User: The target is a DNA-directed RNA polymerase sigma-70 factor from Adhaeribacter, possibly just one domain: MAVNLKNFTDEQLLVFLKENNEFAFDEIYNRYWATLFSQAYKRLANKENTEELLQDLFTKLWINRHQITVTSSLGAYLAVSVKYLVLNQVAKEAVRTRFAVAQKQALVAHTNLTEETIISQELEGLVAQEVAKLAPKCKSVFVLSRFNQYSNKEIAQELNISEKTVENQITKAIKLLRTGLKESLTSVIILLSSLV

The starting design is an 81-residue minibinder: SPAERILKAGVRKIYEIAVKYLDPSPGLAAELKDATDNLLNKIDDAMATPDADLKPDKLKLVRAALKYVHFVVEKVFDEPN

A model of the two together, with the target as the first chain:
């Protein structure tokens, strides 16, 4: 009969987890699933997406169990991990929604797309490619600002960060986009000019 | 011509991208708008010209487009100093 681990502290469970104990993993999962689900669901408002996020979290906990450093408490570690996974998921959904609306508008307009519309969409695609390369926190802030038209104050409230942090992340994103877009946008206009 | 219409759309979209995503200063945004409008007007003039192709007029348009690209690169995409 397996030992009942419900009475062990989180610190003790982490020791067992690092010794590859599957029952310690199961106990950690059972202790934290509902709390972390509630935390993530408040922002994602989608059961399936929230379940997927938590499955990914716990899968990574198991796979990386030997490399994890917990400096304060396991609960704090997991809550922070959920926070970052939620931020990444919100950024992905905002971008996906923007593209879905654009595609529906193109489909509704089904009459011949002009070459002008095609070049406009290609240039926006170059921007989307560079945005996709941004680090998760930077991407989330930039997408909310530019694609969802949130003010810095609204972004700070939404992501529970300071307005100064929002400003710094936007400045970082703009600098990276300038570098990444310079060659591609310039090349497109040079090419278009040569066709005249 | 089709090529001129596509160039016009590309120039307009470059302006929109710069303003929407890159937060140019008010002074730079005004310079960018003036440069963009000047090029768009030259493209419009070229499109209104009769089909008798005047090679010098097309060269002027290409030079204006290249000057615009240089301006955008230097002022909007390159870092200050």
């Amino acid at each position: 009969m397996a030992v009942n681990l419900k009475n062990f502290t989180d610190e003790q469970l982490l020791v067992f987890l690092k010794e590859n104990n599957e029952f310690a993993f199961d106990e950690i999962y059972n202790r934290y699933w509902a709390t972390l689900f509630s935390q993530a669901y408040k922002r994602l408002a989608n059961k399936e997406n929230t379940e997927e996020l938590l499955q990914d979290l716990f899968t990574k906990l198991w796979i990386n169990r030997h490399q994890i450093t917990v400096t304060s408490s396991l609960g704090a570690y997991l809550a922070v991990s959920v926070k970052y996974l939620v931020l990444n998921q919100v950024a992905k959904e905002a971008v996906r929604t923007r593209f879905a609306v654009a595609q529906k508008q193109a489909l509704v307009a089904h009459t011949n797309l002009t070459e002008e519309t095609i070049i406009s969409q290609e240039l926006e695609g170059l921007v989307a490619q560079e945005v996709a390369k941004l680090a998760p926190k930077c991407k989330s802030v930039f997408v909310l600002s530019r694609f969802n038209q949130y003010s810095n104050k609204e972004i700070a409230q939404e992501l529970n960060i300071s307005e100064k942090t929002v400003e710094n992340q936007i400045t970082k994103a703009i600098k990276l986009l300038r570098t990444g877009l310079k060659e591609s946008l310039t090349s497109v206009i040079i090419l278009l000019s040569s066709l005249v | 011509s089709p090529a001129e219409r596509i160039l016009k759309a590309g120039v307009r979209k470059i302006y929109e991208i710069a303003v929407k995503y890159l937060d140019p200063s008010p002074g730079l945004a005004a310079e960018l708008k003036d440069a963009t409008d000047n090029l768009l007007n030259k493209i419009d003039d070229a499109m209104a010209t009769p089909d008798a192709d005047l090679k010098p007029d097309k060269l002027k348009l290409v030079r204006a487009a290249l000057k615009y690209v240089h301006f955008v690169v230097e002022k909007v995409f390159d870092e200050p100093n």

Where does it sit?

Model: Its helices 1 and 3 cover a nonpolar target surface that includes Leu123, Val127, Leu185, Ile189 and Leu192. The target's acidic Glu115, Glu116 and Glu124 and basic Arg146, Arg178 and Lys182 border it. Every structure and binding outcome here is computed, not measured.

User: What does p.Ala9Val/p.Lys20Arg do? In binder helix 1, Ala9 rests against target Glu116, and Lys20 makes a backbone hydrogen bond with Arg146.

Model: It is predicted to be harmless but no improvement, so the start remains the working design. Both contacts persist, and Arg20 adds a salt bridge to target Glu124, apparently worth little.

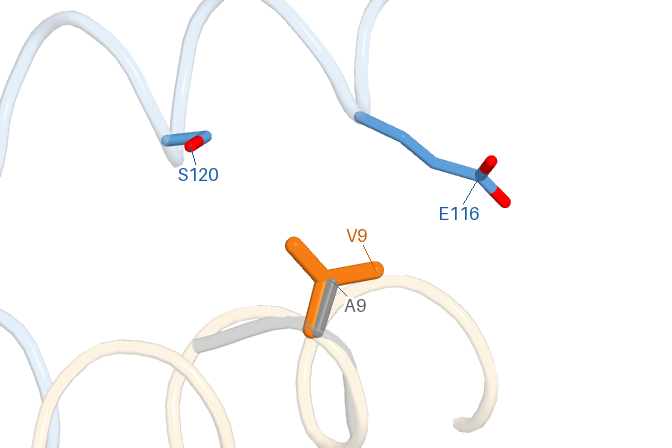
The p.Ala9Val substitution by target Glu116 and Ser120, with the old side chain gray, the new one orange and target residues blue. Only one of the repeated predictions is pictured each time, with dashes for its possible hydrogen bonds; the discussion ignores those that don't recur across predictions.

User: And p.Pro2Ser/p.Gly10Ala? In helix 1, Pro2 grazes target Glu115, while Gly10 brushes Ile119, Leu123, Ile189 and Leu192.

Model: This pair is predicted to be helpful and becomes the working design. Ser2 hydrogen-bonds to target Glu115, Ala10 packs against Leu192, and the binder shifts position. The new hydroxyl, the added methyl or the shift could be responsible.

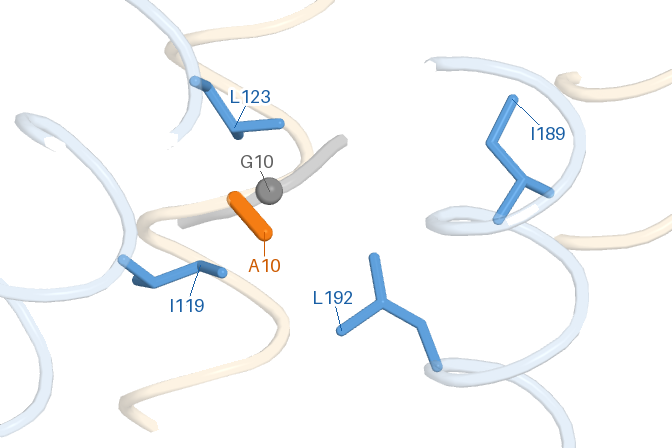
The p.Gly10Ala substitution among target Ile119, Leu123, Ile189 and Leu192.

User: How about p.Leu22Val/p.Leu59Asn/p.Leu66Val? Leu22, ending helix 1, contacts target Leu177 and Arg178. In helix 3, Leu59 meets Val196, and Leu66 meets Leu192 and Ser193.

Model: The predicted effect is neutral, and the working design stands. The binder moves: Val22 makes a backbone hydrogen bond with target Arg146, Asn59 has no lasting contact, and Val66 finds Ile190. New packing near the binder's N-terminus may offset the losses.

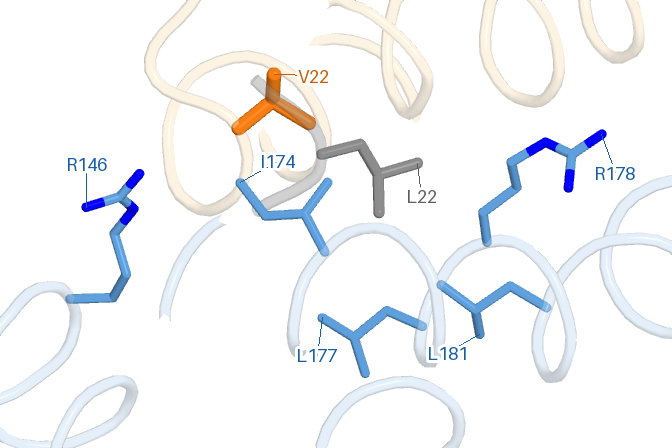
The p.Leu22Val substitution with target Arg146, Ile174, Leu177, Arg178 and Leu181.

User: What of p.Ile17Leu/p.Glu74Ala/p.Phe77Ala? Ile17 in helix 1 covers target Leu123 and Val127. In helix 3, Glu74 bonds with Lys182 and Thr186, while Phe77 lies across Arg178, Leu181, Lys182 and Leu185.

Model: Together they are predicted to be harmful and are dropped. Leu17 keeps its partners, but Ala74 loses both polar bonds and Ala77 reaches only target Lys182. Uncovering the target's leucines is a plausible cost, though no substitution is isolated.

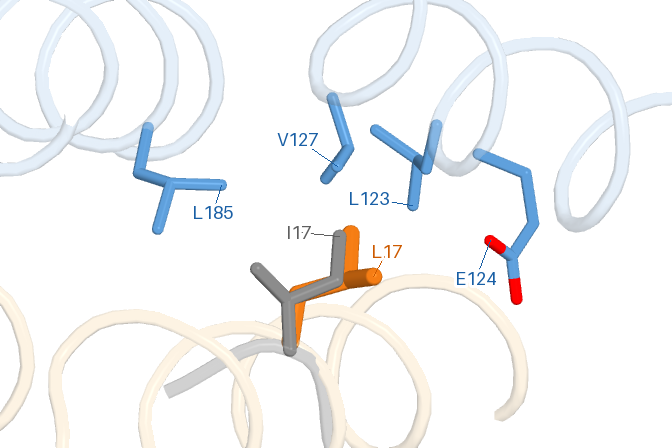
The p.Ile17Leu substitution beside target Leu123, Glu124, Val127 and Leu185.

User: And p.Val69Phe/p.Phe77Leu, in helix 3? Val69 currently has no stable target contact, and Phe77 spans those same four residues.

Model: The variant is predicted to be helpful, so both carry forward. Phe69 just grazes target Ile189, while Leu77 retains Arg178, Lys182 and Leu185. Binder Ile6 and Ile14 gain contacts with Leu195 and Leu123, respectively, so the benefit may lie in how the whole binder settles.

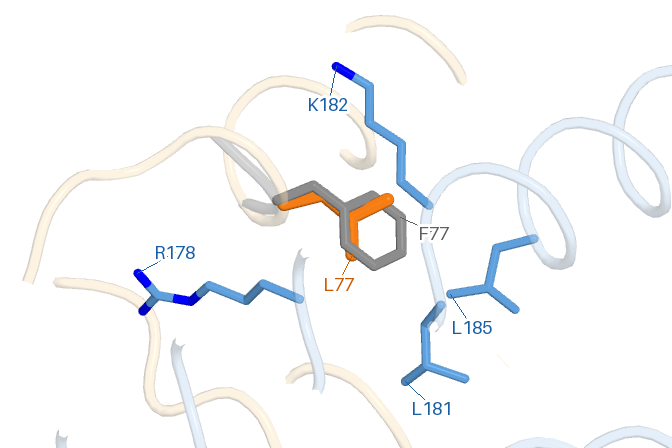
The p.Phe77Leu substitution against target Arg178, Leu181, Lys182 and Leu185.

User: What about p.Ala3Arg/p.Lys20Thr? Ala3, early in helix 1, touches target Leu195. Lys20 bonds with Arg146 but sits near the like-charged Arg98.

Model: It is predicted to be harmless, without displacing the working design. Arg3 hardly reaches target Leu195. Thr20 removes the charge pairing and keeps the Arg146 bond, which involves backbone and evidently does not need lysine.

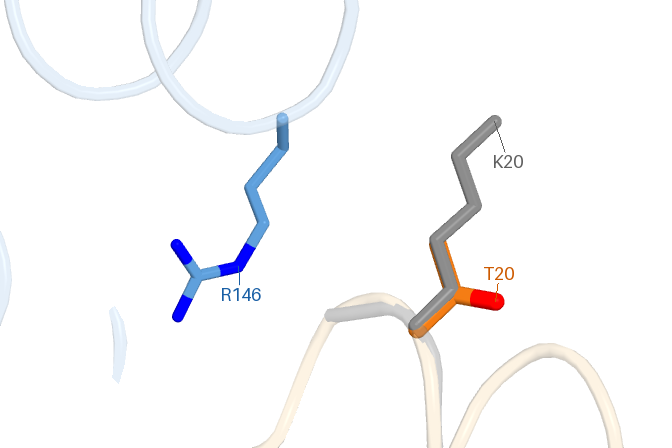
The p.Lys20Thr substitution next to target Arg146.

User: How does p.Leu22Gln/p.Glu74Arg fare? Leu22 packs against target Leu177 and Arg178, and Glu74 now only skims Thr186.

Model: It is predicted to be very harmful and is discarded. Gln22 hydrogen-bonds to target Arg178 but leaves Leu177, and Arg74 still only skims Thr186. Binder Asp23 and Glu79 lose bonds to Arg178. Lost nonpolar packing and extra positive charge near a basic patch could both contribute.

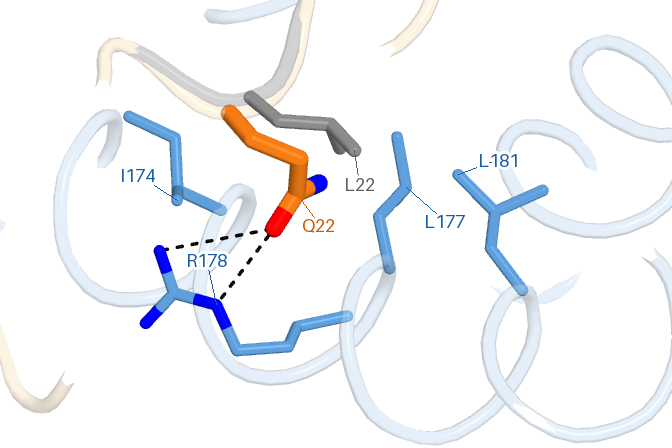
The p.Leu22Gln substitution with target Ile174, Leu177, Arg178 and Leu181.

User: And p.Leu7Val/p.Leu22Phe? Leu7 in helix 1 lies on target Leu192, and Leu22 on Leu177 and Arg178.

Model: The prediction is neutral, so neither is kept. Val7 adds target Leu195 and Val196, and Phe22 extends to Leu181 and Leu185. Binder Leu77 loses Leu185, however, suggesting that the ring partly takes over existing packing.

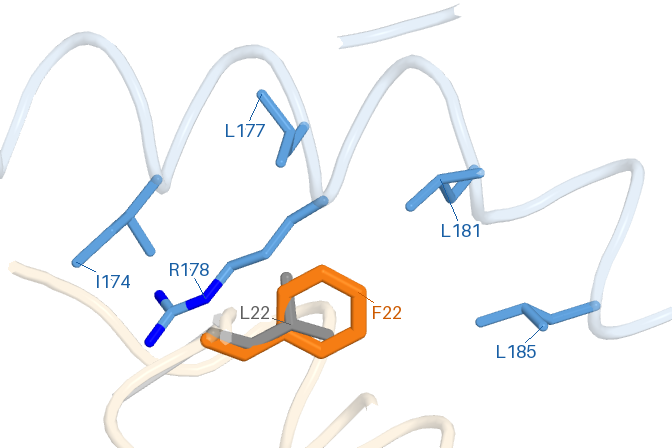
The p.Leu22Phe substitution among target Ile174, Leu177, Arg178, Leu181 and Leu185.

User: What happens with p.Ala3Ser/p.Ile6Phe/p.Ala9Pro? In helix 1, Ala3 meets target Leu195, Ile6 meets Glu115, Ile119 and Leu195, and Ala9 meets Glu116.

Model: These are predicted to be harmless, and the working design stays. Ser3 keeps target Leu195, Phe6 loses it, and Pro9 adds Glu115. Proline usually strains a helix, but new salt bridges from binder Arg5 and Arg12 may compensate.

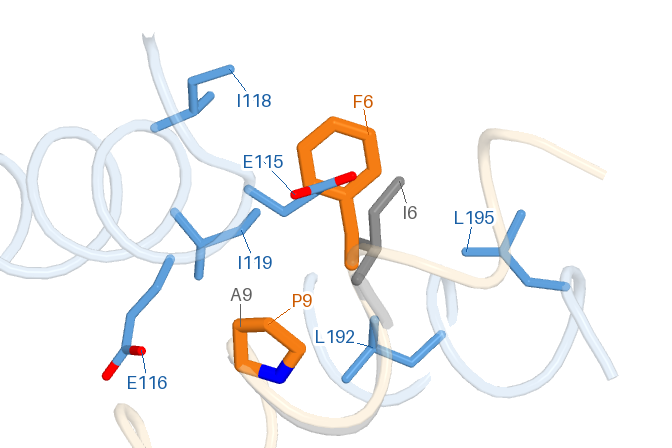
The p.Ile6Phe/p.Ala9Pro substitutions near target Glu115, Glu116, Ile119, Leu192 and Leu195.

User: And p.Ala10Gly/p.Ala52Pro/p.Glu74Met? Ala10 touches target Leu192, Ala52 lies in a loop without steady target contact, and Glu74 brushes Thr186.

Model: This combination is predicted to be helpful and becomes the working design. Gly10 makes only glancing contacts, Pro52 has no steady ones, and Met74 packs against target Lys182. Methionine may suit lysine's hydrocarbon stem, and proline may stiffen the loop. The earlier alanine at position 10 appears dispensable.

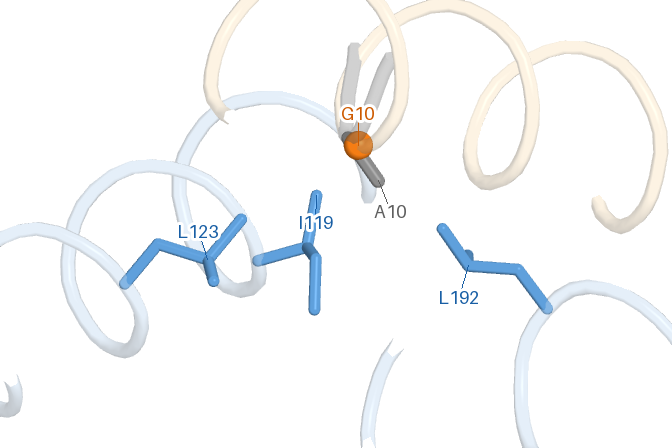
The p.Ala10Gly substitution facing target Ile119, Leu123 and Leu192.

User: How about p.Ile6Lys/p.Ala9Val/p.Glu79Gln? Ile6 contacts target Glu115, Ile119 and Leu195, and Ala9 contacts Glu116. Glu79, beyond helix 3, makes a salt bridge and backbone hydrogen bond with Arg178.

Model: A neutral result is predicted, leaving the working design unchanged. Lys6 packs against target Glu116, Ile119 and Leu195, its long stem perhaps standing in for isoleucine. Val9 keeps Glu116. Gln79 merely rests on Arg178, so that salt bridge seems optional.

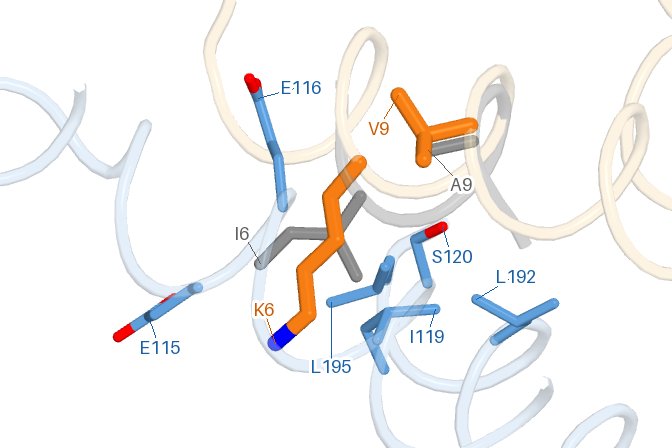
The p.Ile6Lys/p.Ala9Val substitutions near target Glu115, Glu116, Ile119 and Leu195.

User: What does p.Lys20Glu/p.Arg63Tyr/p.Leu77Arg do? Lys20 bonds with target Arg146, Arg63 in helix 3 hydrogen-bonds to Val196's backbone, and Leu77 covers Arg178, Lys182 and Leu185.

Model: The set is predicted to be severely harmful and goes no further. Glu20 keeps its bond, but Tyr63 scarcely reaches the target. Arg77 abandons Leu185 and brings positive charge beside Lys182, which loses its contacts with binder Met74 and Asp78. Repulsion and lost packing probably contribute.

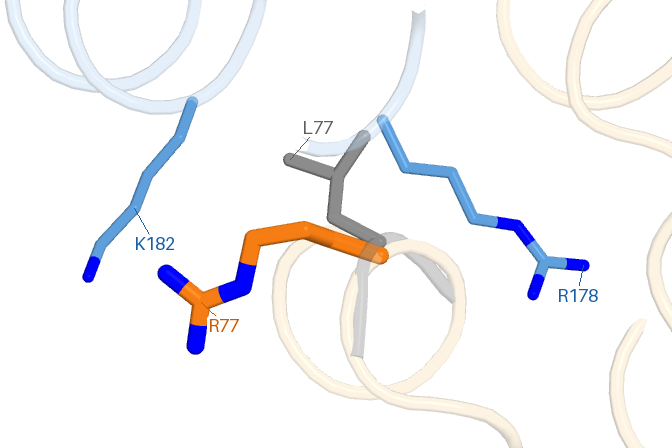
The p.Leu77Arg substitution beside target Arg178 and Lys182.

User: And p.Arg5Tyr/p.Ile14Phe/p.Lys20Thr? Along helix 1, Arg5 forms a salt bridge with target Glu116, Ile14 packs against Leu123 and Ile189, and Lys20 bonds with Arg146.

Model: This one is predicted to be harmful and is set aside. Tyr5 loses the bridge, Thr20 keeps its bond, and Phe14 adds target Leu185, Val188 and Leu192. Threonine was tolerated earlier, so the lost bridge or crowding by the ring is likelier to blame.

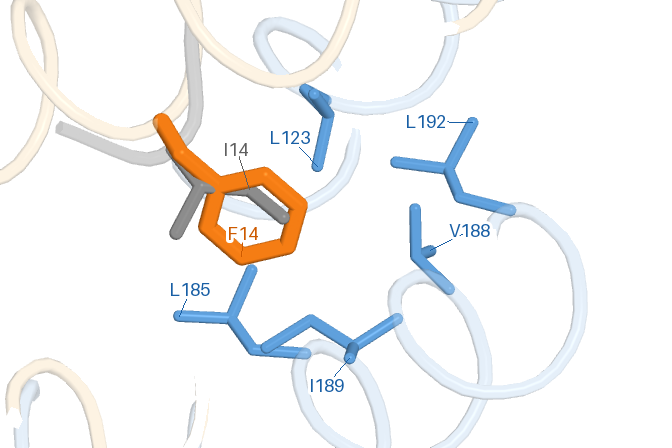
The p.Ile14Phe substitution among target Leu123, Leu185, Val188, Ile189 and Leu192.

User: What about p.Leu7Tyr/p.Ile17Leu? Leu7 touches target Leu192 and Val196, and Ile17 touches Leu123 and Val127.

Model: The pair is predicted to be harmful, so the working design holds. Both keep their partners and Leu17 adds target Glu124, though binder Arg63 loses its hydrogen bond. The contacts explain little, but Leu17 has now appeared in two setbacks.

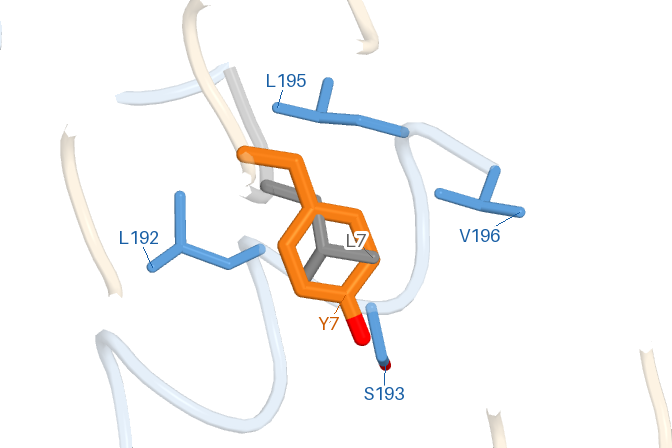
The p.Leu7Tyr substitution near target Leu192, Ser193, Leu195 and Val196.

User: And p.Leu7Ile/p.Leu22Lys? Leu7 lies on target Leu192 and Val196, while Leu22 now makes just a backbone hydrogen bond with Arg178.

Model: Also predicted to be harmful, this variant is not kept. Ile7 trades its partners for target Leu195. Lys22 touches Ile174 but sits near the like-charged Arg178, and binder Asp23 loses both those residues. Position 22 may prefer nonpolar side chains, consistent with the valine, phenylalanine and glutamine variants.

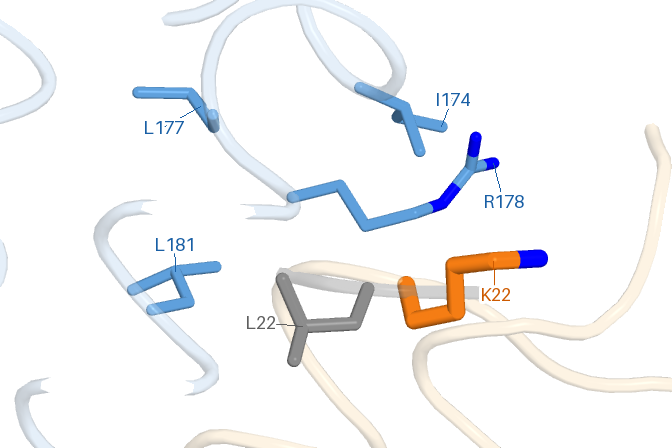
The p.Leu22Lys substitution with target Ile174, Leu177, Arg178 and Leu181.

User: How does p.Arg5Gln/p.Tyr21Arg/p.Arg63His compare? Arg5 pairs with target Glu116, and Arg63 bonds to Val196. Tyr21 in helix 1 hydrogen-bonds to Glu124 and contacts Val127, Phe142, Arg146 and Phe147.

Model: It is predicted to be harmless, with no gain, and is not adopted. Gln5 still touches target Glu116, and His63 bonds to Ser193. Arg21 keeps Phe147, bonds to Arg146's backbone and forms a salt bridge with Glu124, perhaps replacing the ring's lost packing. Arg5's bridge looks expendable, making Phe14 the stronger suspect in that earlier variant.

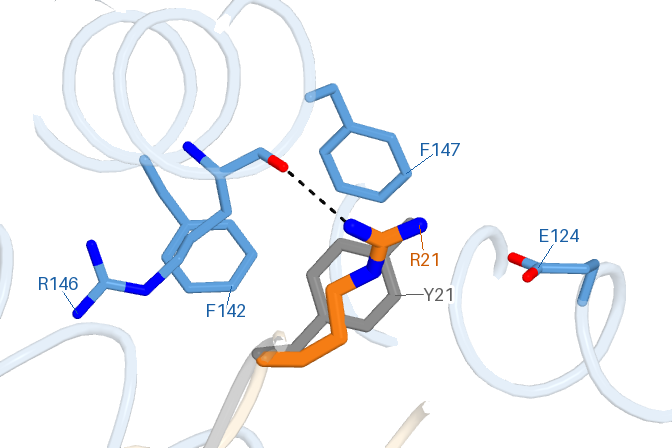
The p.Tyr21Arg substitution beside target Glu124, Phe142, Arg146 and Phe147.

User: Which design is best overall?

Model: The one carrying p.Pro2Ser/p.Ala52Pro/p.Val69Phe/p.Glu74Met/p.Phe77Leu, predicted to bind far better than the start, with a confidently modelled interface: SSAERILKAGVRKIYEIAVKYLDPSPGLAAELKDATDNLLNKIDDAMATPDPDLKPDKLKLVRAALKYFHFVVMKVLDEPN

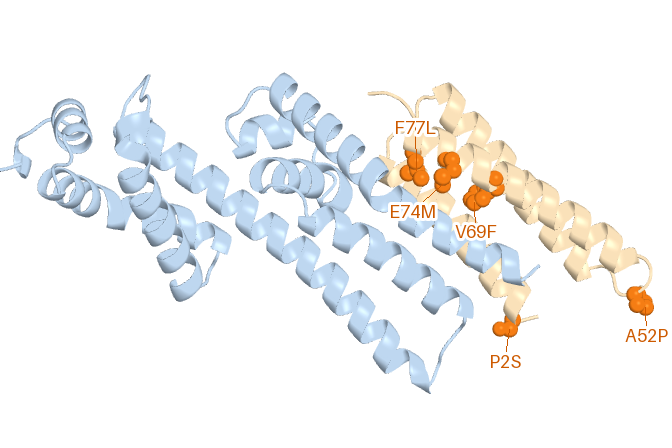
The final complex, target pale blue and binder pale orange, with side chains that differ from the start as orange spheres.

User: What does this target want from a binder?

Model: The predictions favor medium-sized aliphatic side chains on its nonpolar surface: binder Leu7 against target Leu192 and Val196, Ile14 and Ile17 against Leu123, and Leu77 against Leu185. Binder Met74 and Asp78 complement target Lys182 with packing and negative charge. On the acidic side, binder Ser2 bonds to Glu115, while Lys13 and Tyr21 engage Glu124, with arginine also tolerated at 21. Positions 3, 6 and 9 accept varied chemistry.

Since substitutions always come in groups, the cautions are inferences. The predictions favor keeping position 22 nonpolar and avoiding aromatic rings at 7 and 14, leucine at 17 and alanine at 77. Above all, they disfavor positive charge at 22, 74 or 77, near the target's Arg178 and Lys182.